# Side-chain requirements of a minibinder directed at ClpS

The target is the ATP-dependent Clp protease adapter protein ClpS from Gammaproteobacteria.

Target sequence: MVLFNDDYTPMDFVVEVLEVFFNMDREKATKIMLTVHTQGKAVCGLFTRDVAETKAMQVNQYARESQHPLLCEIEKDS

Starting binder sequence: SSSFFRRRRFFFLGMFEDENGNVQVFLFAYYEEVPDGYDEERVRRFFRRNRREFREEFREFRRRRRQ

Co-folded model of the target and the binder:
Amino acid sequence: MVLFNDDYTPMDFVVEVLEVFFNMDREKATKIMLTVHTQGKAVCGLFTRDVAETKAMQVNQYARESQHPLLCEIEKDS
Amino acid sequence: SSSFFRRRRFFFLGMFEDENGNVQVFLFAYYEEVPDGYDEERVRRFFRRNRREFREEFREFRRRRRQ
């Protein structure tokens, strides 16, 4: 899955975030990481606006507490 | 100074609201010059300085999905 030793955001941390905050088991989180590696992006979930805002806040706080550089941001279409 | 940048893989969770009020979540990988070490404000400032580029990538991805 990981092909580089010089990841800025550790892959294991991203997997943990997917499992804890996006309700994925290890197999699904690993498949997501493989898709991201091969295609540059992967769909992780669908939420209502209020839930997504809460998850963004939680992920960002968790990344800060863990000292890993993962940023989650909500982008409006307009 | 001990601060420097080097090209590394980083991950970014982008969330886009659709026309139905639901938010689609994407995980992206980028290979960019990023700061060494974790400093939340510095990392957020880095993303804000490059926000136009990240926003354009999100808009392009959304455009492809709608077509």
């Amino acid at each position: 899955m990981v092909l580089f030793n010089d990841d800025y955001t550790p892959m294991d941390f991203v997997v943990e975030v997917l499992e804890v905050f996006f309700n994925m088991d290890r197999e699904k989180a690993t498949k997501i990481m493989l898709t991201v590696h091969t295609q540059g992006k992967a769909v992780c979930g669908l939420f209502t606006r209020d839930v997504a805002e809460t998850k963004a806040m939680q992920v960002n706080q968790y990344a800060r507490e863990s000292q890993h550089p993962l940023l989650c941001e909500i982008e409006k279409d307009s | 100074s001990s601060s420097f940048f080097r090209r590394r893989r980083f991950f970014f969770l982008g969330m886009f609201e659709d026309e139905n009020g639901n938010v689609q979540v994407f995980l992206f990988a980028y290979y960019e010059e990023v700061p060494d070490g974790y400093d939340e404000e510095r990392v957020r400032r880095f993303f804000r300085r490059n926000r136009r580029e990240f926003r354009e990538e999100f808009r392009e991805f959304r455009r492809r999905r709608r077509q």

Every structure and every effect on binding described here comes from computational prediction, not from measurement.

## The binder's strands and helix

Predicted affinity after the binder mutation Arg8Trp stands far below that of the parent sequence, the best design so far. In the first strand, Arg8 rests against target Asp6 and Tyr8, forms a salt bridge with that aspartate and hydrogen-bonds to the backbone of target Asp7. The candidate cannot be placed reliably on the target, perhaps because a rigid, bulky ring fits poorly where a flexible side chain lay. The mutation is discarded.

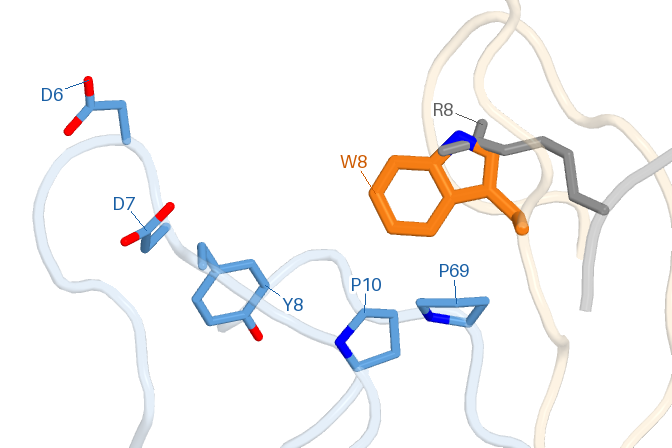
Arg8Trp is shown with target Asp6, Asp7 and Tyr8, with the old side chain in gray, the new one in orange and target residues in blue. Dashes in these pictures mark polar contacts in a single prediction; the text goes by what most predictions agree on, which may be fewer bonds.

If Phe47Tyr/Glu53Arg is introduced into the binder's helix, binding is predicted to improve. Tyr47 keeps the phenylalanine's contact with target Leu71, also meets target Glu73 and hydrogen-bonds to target Glu75. Position 53 has no consistent contact in either form. A hydroxyl reaching acidic residues beside a hydrophobic patch is a plausible source of the gain, although neither mutation is tested alone. Both enter the parent sequence.

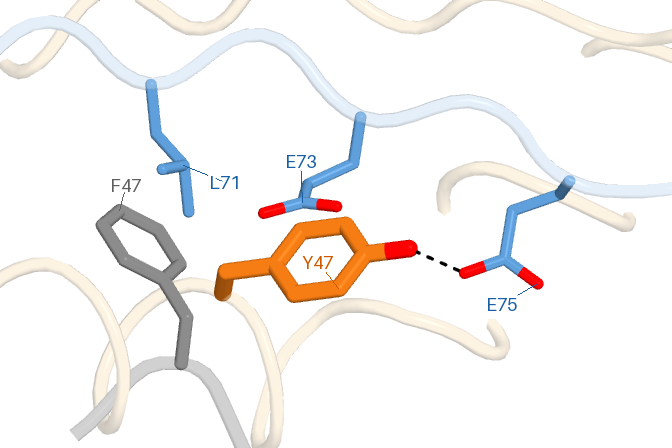
Phe47Tyr is shown with target Leu71, Glu73 and Glu75.

Under Arg9Val/Gly21Trp/Val25Met, modelled binding is far worse. In the parent, binder Arg9 forms a salt bridge with target Asp7, binder Gly21 bonds backbone to backbone with target Arg49, and binder Val25 sits among target Phe22, Cys44, Gly45 and Phe47. No dependable complex emerges for the candidate, which is dropped. Lost charge, lost glycine flexibility and crowding could each contribute.

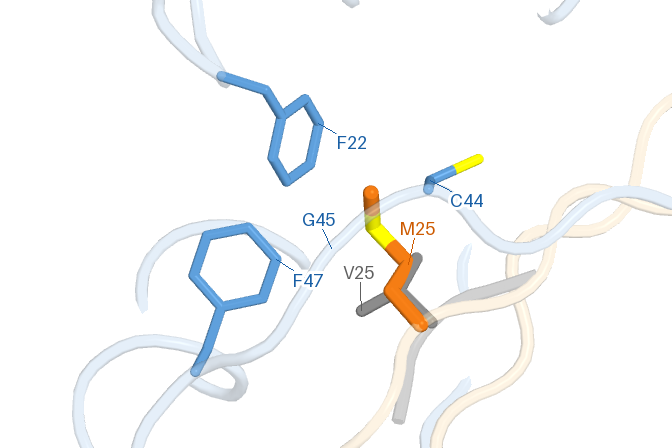
Val25Met is shown with target Phe22, Cys44, Gly45 and Phe47.

## The loops and the second strand

The Asp39Met candidate's predicted engagement with the target fades sharply. Both residues at this loop position only graze target Tyr8. Elsewhere, binder Phe11 loses its backbone hydrogen bond to target Thr9, while binder Glu17 gains a salt bridge with target Lys76. These mixed shifts do not explain so large a decline. Asp39 stays.

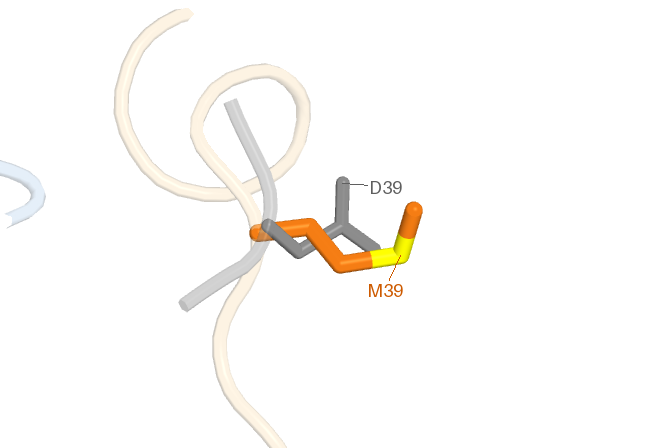
Asp39Met is shown, with no target residue near enough to draw.

Computed affinity after Ala29Glu/Tyr38Phe/Glu57Asp stands below that of the parent sequence. Binder Glu29 keeps the backbone bond to target Gly40 and adds contact with target Val36, while position 57 still only brushes target Lys41. In the loop, Phe38 retains target Pro69 but exchanges target Gln67 and His68 for Tyr8, which loses its hydrogen bond with the backbone of binder Gly37. The cost cannot be assigned to one mutation, and none is kept.

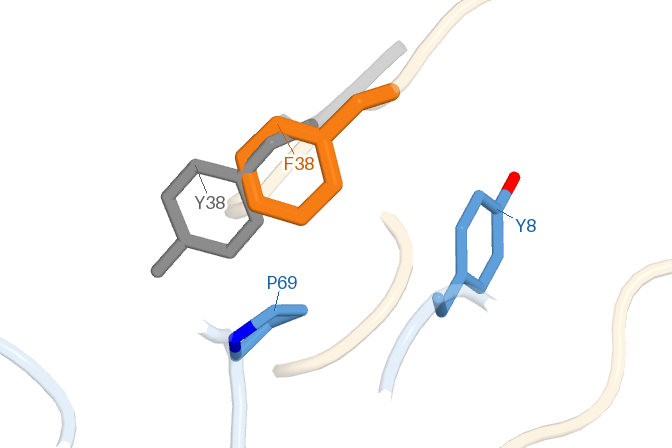
Tyr38Phe is shown with target Tyr8 and Pro69, with the old binder superimposed on the new pose.

If Ala29Glu is introduced alone, binding is expected to weaken greatly. Glu29 again touches target Val36 and bonds to the backbone of target Gly40, but binder Arg6, Arg8 and Arg9 each lose an interaction with target Asp6. In this background, the larger, charged side chain may unsettle the first strand indirectly. The parent is unchanged.

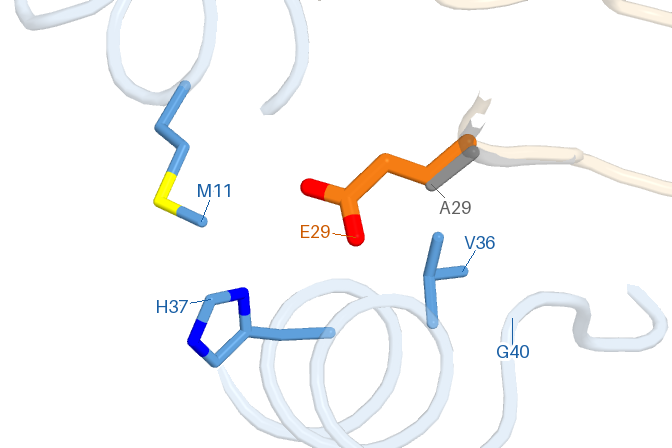
Ala29Glu is shown with target Met11, Val36, His37 and Gly40.

Under Tyr30Val, predicted binding is essentially unaffected. Neither side chain at this second-strand position holds a lasting contact with the target, and a new contact between binder Phe46 and target Tyr8 brings no evident benefit. The candidate is not adopted.

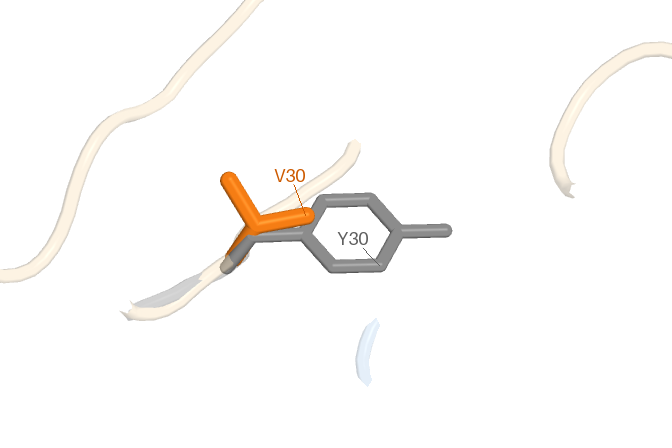
Tyr30Val is shown, with no target residue close enough to appear.

The Phe5Leu candidate's modelled engagement with the target remains about steady. Neither loop residue engages the target consistently. Binder Arg6 and Arg8 lose their salt bridges with target Asp6, which suggests that these charge pairs contribute little. The parent retains Phe5.

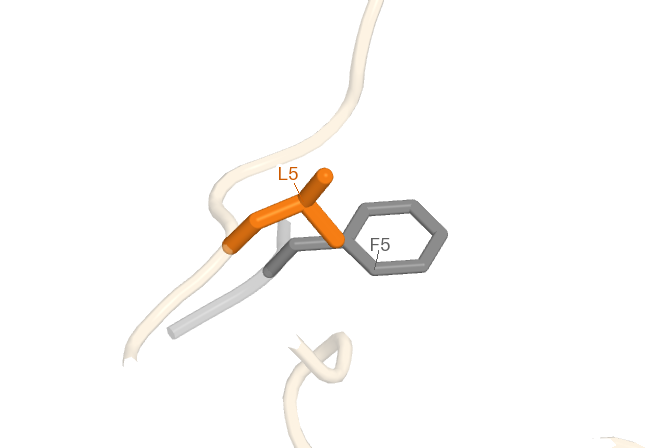
Phe5Leu is shown, with no target residue within drawing range.

## The second strand and the far end of the helix

Predicted affinity after Ala29Glu/Phe46Val/Phe58Tyr stands above that of the parent sequence. Glu29 adds its contact with target Val36, position 46 has no regular target partner before or after, and Tyr58 lies against target Asp77 as the phenylalanine did. Binder Phe26 also gains contact with target Lys41. Because Ala29Glu alone is strongly unfavorable, one or both helix mutations appear to offset or alter its effect, though the contacts do not show how. All three are carried forward.

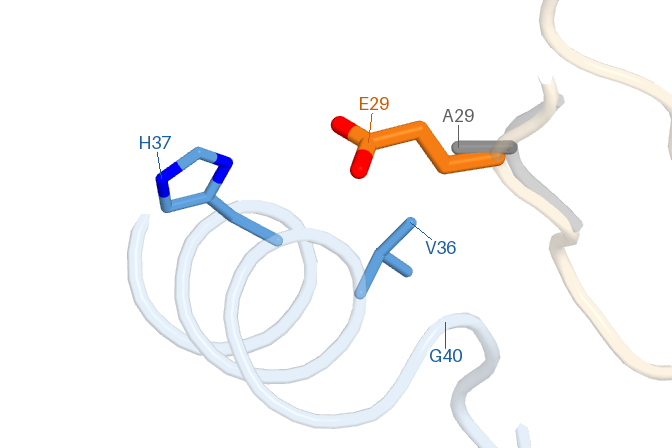
Ala29Glu is shown with target Val36, His37 and Gly40.

If Glu29Leu/Tyr58Phe is introduced, binding is predicted to weaken. Leu29 reaches target His37 as well as Val36, but binder Phe11 loses its own contact with that valine. Phe58 no longer stays against target Asp77. The leucine may compete with Phe11 for the same surface, or the tyrosine hydroxyl may better suit the polar surroundings of the aspartate. The pair is rejected.

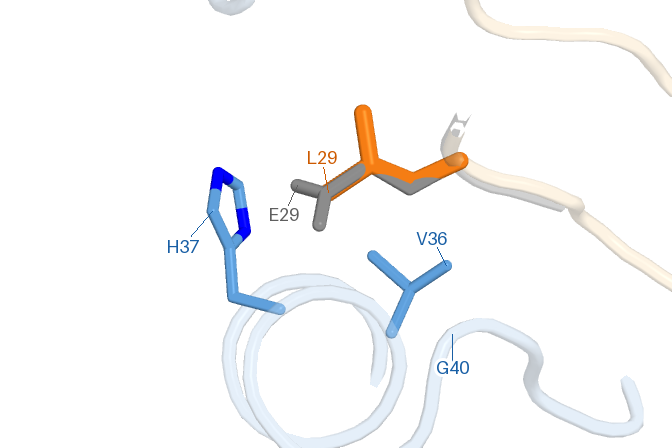
Glu29Leu is shown with target Val36, His37 and Gly40.

Under Phe28Tyr/Glu29Leu/Tyr58Phe, computed binding is far worse. Leu29 again adds target His37 while binder Phe11 loses target Val36, and Phe58 only skims target Asp77. Tyr28 lies against target Lys41, just as Phe28 does. Comparison with the preceding candidate suggests that the extra hydroxyl carries a cost in this background, although its contacts reveal no cause. The parent stands.

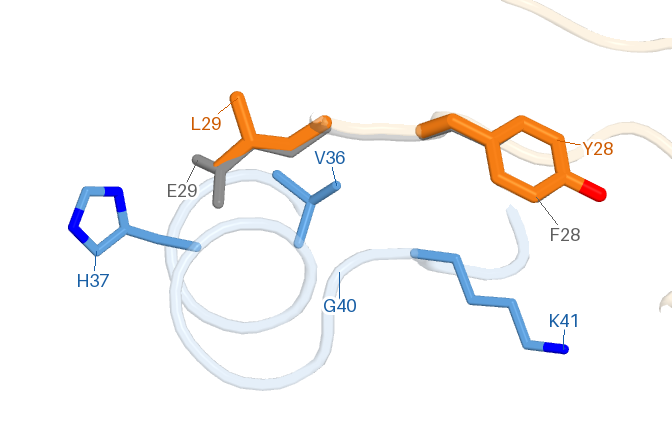
Glu29Leu and Phe28Tyr are shown with target Val36, His37, Gly40 and Lys41.

The Tyr58Val/Arg62Lys candidate's engagement with the target is expected to fade markedly. Lys62 preserves the salt bridge with target Asp77, but Val58 loses the tyrosine's contact there, and binder Phe26 parts from target Lys41. Valine is short and, being β-branched, is less suited to a helix. Either property could matter, though a contribution from the lysine cannot be excluded. Neither mutation is kept.

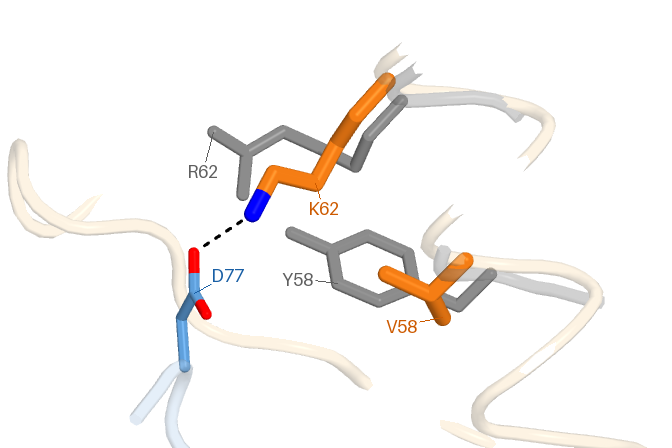
Arg62Lys and Tyr58Val are shown with target Asp77.

## The strand pairings and their surroundings

Modelled affinity after Arg8Tyr/Phe16Asn stands far below that of the parent sequence. Tyr8 of the binder keeps the arginine's contacts with target Asp6 and Tyr8, whereas binder Asn16 scarcely reaches target Glu75, against which the phenylalanine rested. New contacts appear at the target's N-terminus, while binder Gln24 and Val25 lose interactions with target Gly45. The strands may therefore be seated less well, through either mutation or both, and the candidate is discarded.

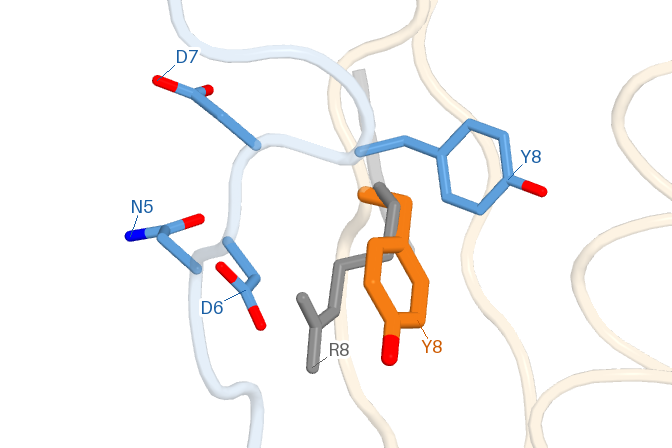
Arg8Tyr is shown with target Asn5, Asp6, Asp7 and Tyr8.

If Leu13Ile is introduced, binding is predicted to stay about the same. Ile13 maintains the backbone hydrogen bonds to target Leu71 and Glu73 and the contacts with target Phe22 and Cys72, and adds target Leu70. This site appears to accept a change in branching when size and hydrophobicity are preserved. The parent keeps Leu13.

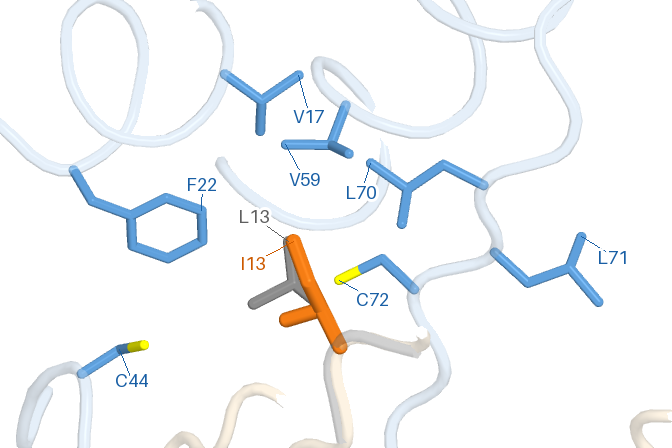
Leu13Ile is shown with target residues including Phe22, Leu70, Leu71 and Cys72.

Under Tyr30Val, now made in the parent carrying Glu29, Val46 and Tyr58, predicted binding is better. Position 30 still has no persistent target contact. Binder Val43 gains contact with target Leu71 and binder Arg53 hydrogen-bonds to the backbone of target Gly40, while binder Phe12 and Glu29 lose target Glu73 and Val36, respectively. Since the same mutation is neutral in the earlier parent, its benefit probably depends on the surrounding sequence, perhaps through how the helix settles against the strands. Val30 joins the parent sequence.

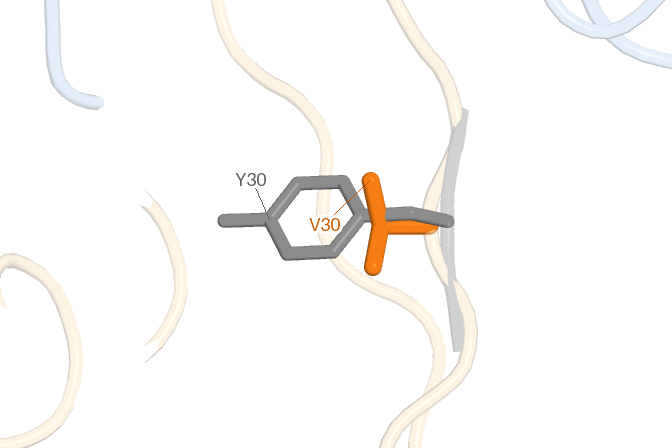
Tyr30Val is shown, with no target residue near enough to include.

The Phe12Asp/Glu17Asp/Arg44Lys candidate's computed engagement with the target fades. Binder Phe12 and Arg44 both press against target Leu71, which their replacements hardly reach. Asp17 keeps the salt bridge with target Arg49 but lacks the glutamate's close packing there and its backbone bonds to target Glu75 and Asp77. Uncovering the leucine and fraying the strand pairing are both plausible costs, and the mutations are dropped.

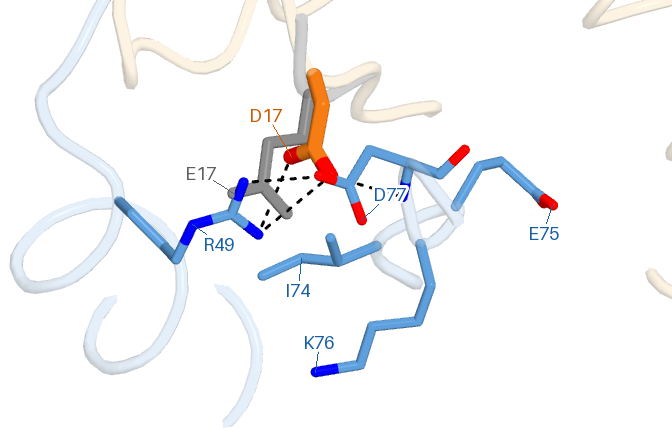
Glu17Asp is shown with target Arg49 and the stretch from Ile74 to Asp77.

Predicted affinity after Arg7Tyr/Val25Trp stands below that of the parent sequence. Position 7 touches the target only lightly in either form. Trp25 keeps the valine's contacts and extends to target Leu18 and Met24, but binder Met15 loses target Ala56 and binder Phe26 loses target Lys41. The large ring may displace its neighbors, a reading compatible with the earlier candidate containing Val25Met, although neither isolates position 25. The parent is retained.

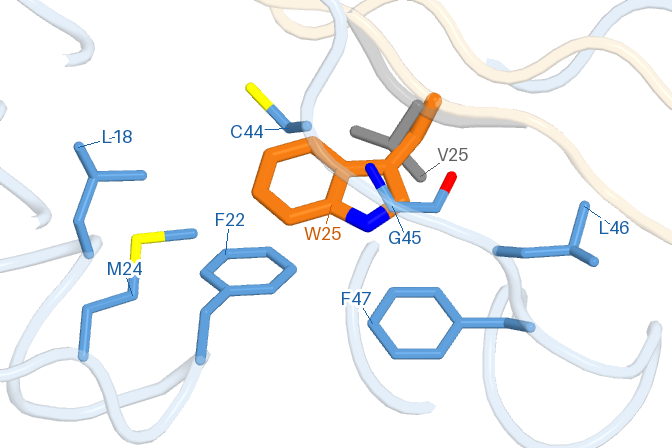
Val25Trp is shown with target residues including Leu18, Phe22, Met24, Cys44 and Phe47.

If Asp39Ser is introduced, binding is expected to change little. Ser39 gives up the backbone hydrogen bond to target Tyr8 and binder Arg9 loses its salt bridge with target Asp7, while binder Glu29 and Glu40 gain contacts with target Val36 and Arg64, respectively. This loop may tolerate a small polar residue better than methionine, though the two are tested in different parents. Asp39 remains.

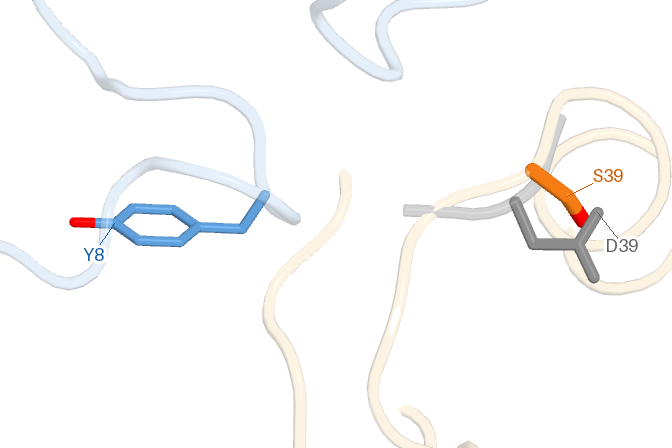
Asp39Ser is shown with target Tyr8.

Under Phe12Gln/Leu13Glu, modelled binding is far worse. In the parent, Phe12 covers target Leu71 and Leu13 lies against target Phe22 and Cys72. The candidate has no trustworthy bound arrangement, so its contacts are unknown. Burying polar groups, especially a carboxylate, against these nonpolar residues would probably be costly. The pair is not retained.

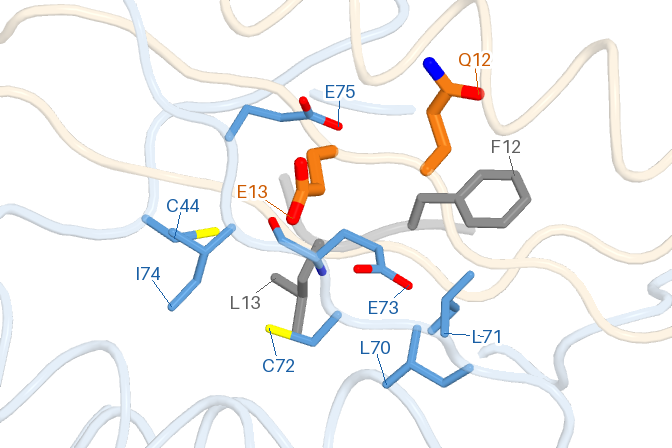
Leu13Glu and Phe12Gln are shown with target Cys44 and Leu70 through Glu75, with the candidate superimposed on the parent's pose.

## The interface as a whole

The best design carries Ala29Glu/Tyr30Val/Phe46Val/Phe47Tyr/Glu53Arg/Phe58Tyr. Its predicted binding is far better than that of the starting design, and its interface is modelled with confidence.

Final binder sequence: SSSFFRRRRFFFLGMFEDENGNVQVFLFEVYEEVPDGYDEERVRRVYRRNRRRFREEYREFRRRRRQ

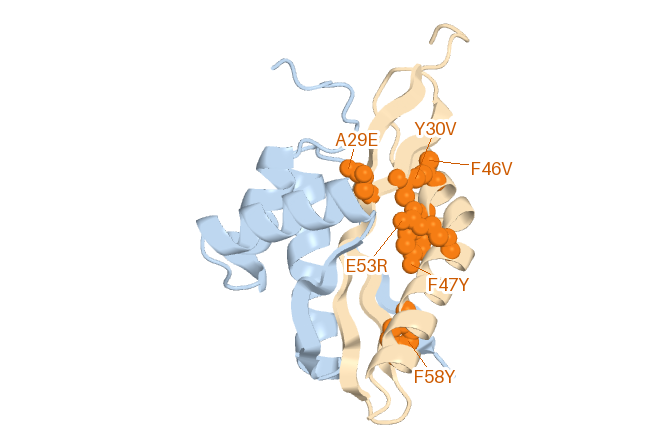
The whole final complex is shown with the target in pale blue, the binder in pale orange and the side chains that differ from the start as orange spheres.

The predictions favor a binder whose two strands pair with the target's backbone, the first along target residues 6–9 and 71–77 and the second along target residues 40–49. Hydrophobic side chains line this pairing. Binder Phe11 and Leu27 meet target Val14 and Val36, binder Leu13, Met15 and Val25 gather around target Phe22, and binder Phe12 covers target Leu71. Isoleucine serves about equally well at position 13. Toward the polar margins, the favored designs retain binder Phe16 against target Glu75, binder Glu17 against target Arg49 and binder Phe28 against target Lys41.

On the helix, the predictions favor tyrosines at positions 47 and 58, facing the target's acidic Glu73, Glu75 and Asp77, although both arrive with other mutations. Binder Glu29 and Val30 are favored only in combination with other changes, so their value has to be judged in the sequence that will carry them.

The predictions disfavor tryptophan at binder position 8 and methionine at position 39. Combined mutations also argue, less directly, against polar residues at positions 12 and 13, larger residues at 25, tyrosine at 28 and valine at 58. Added contacts from a larger side chain are a poor guide when neighboring residues lose their own.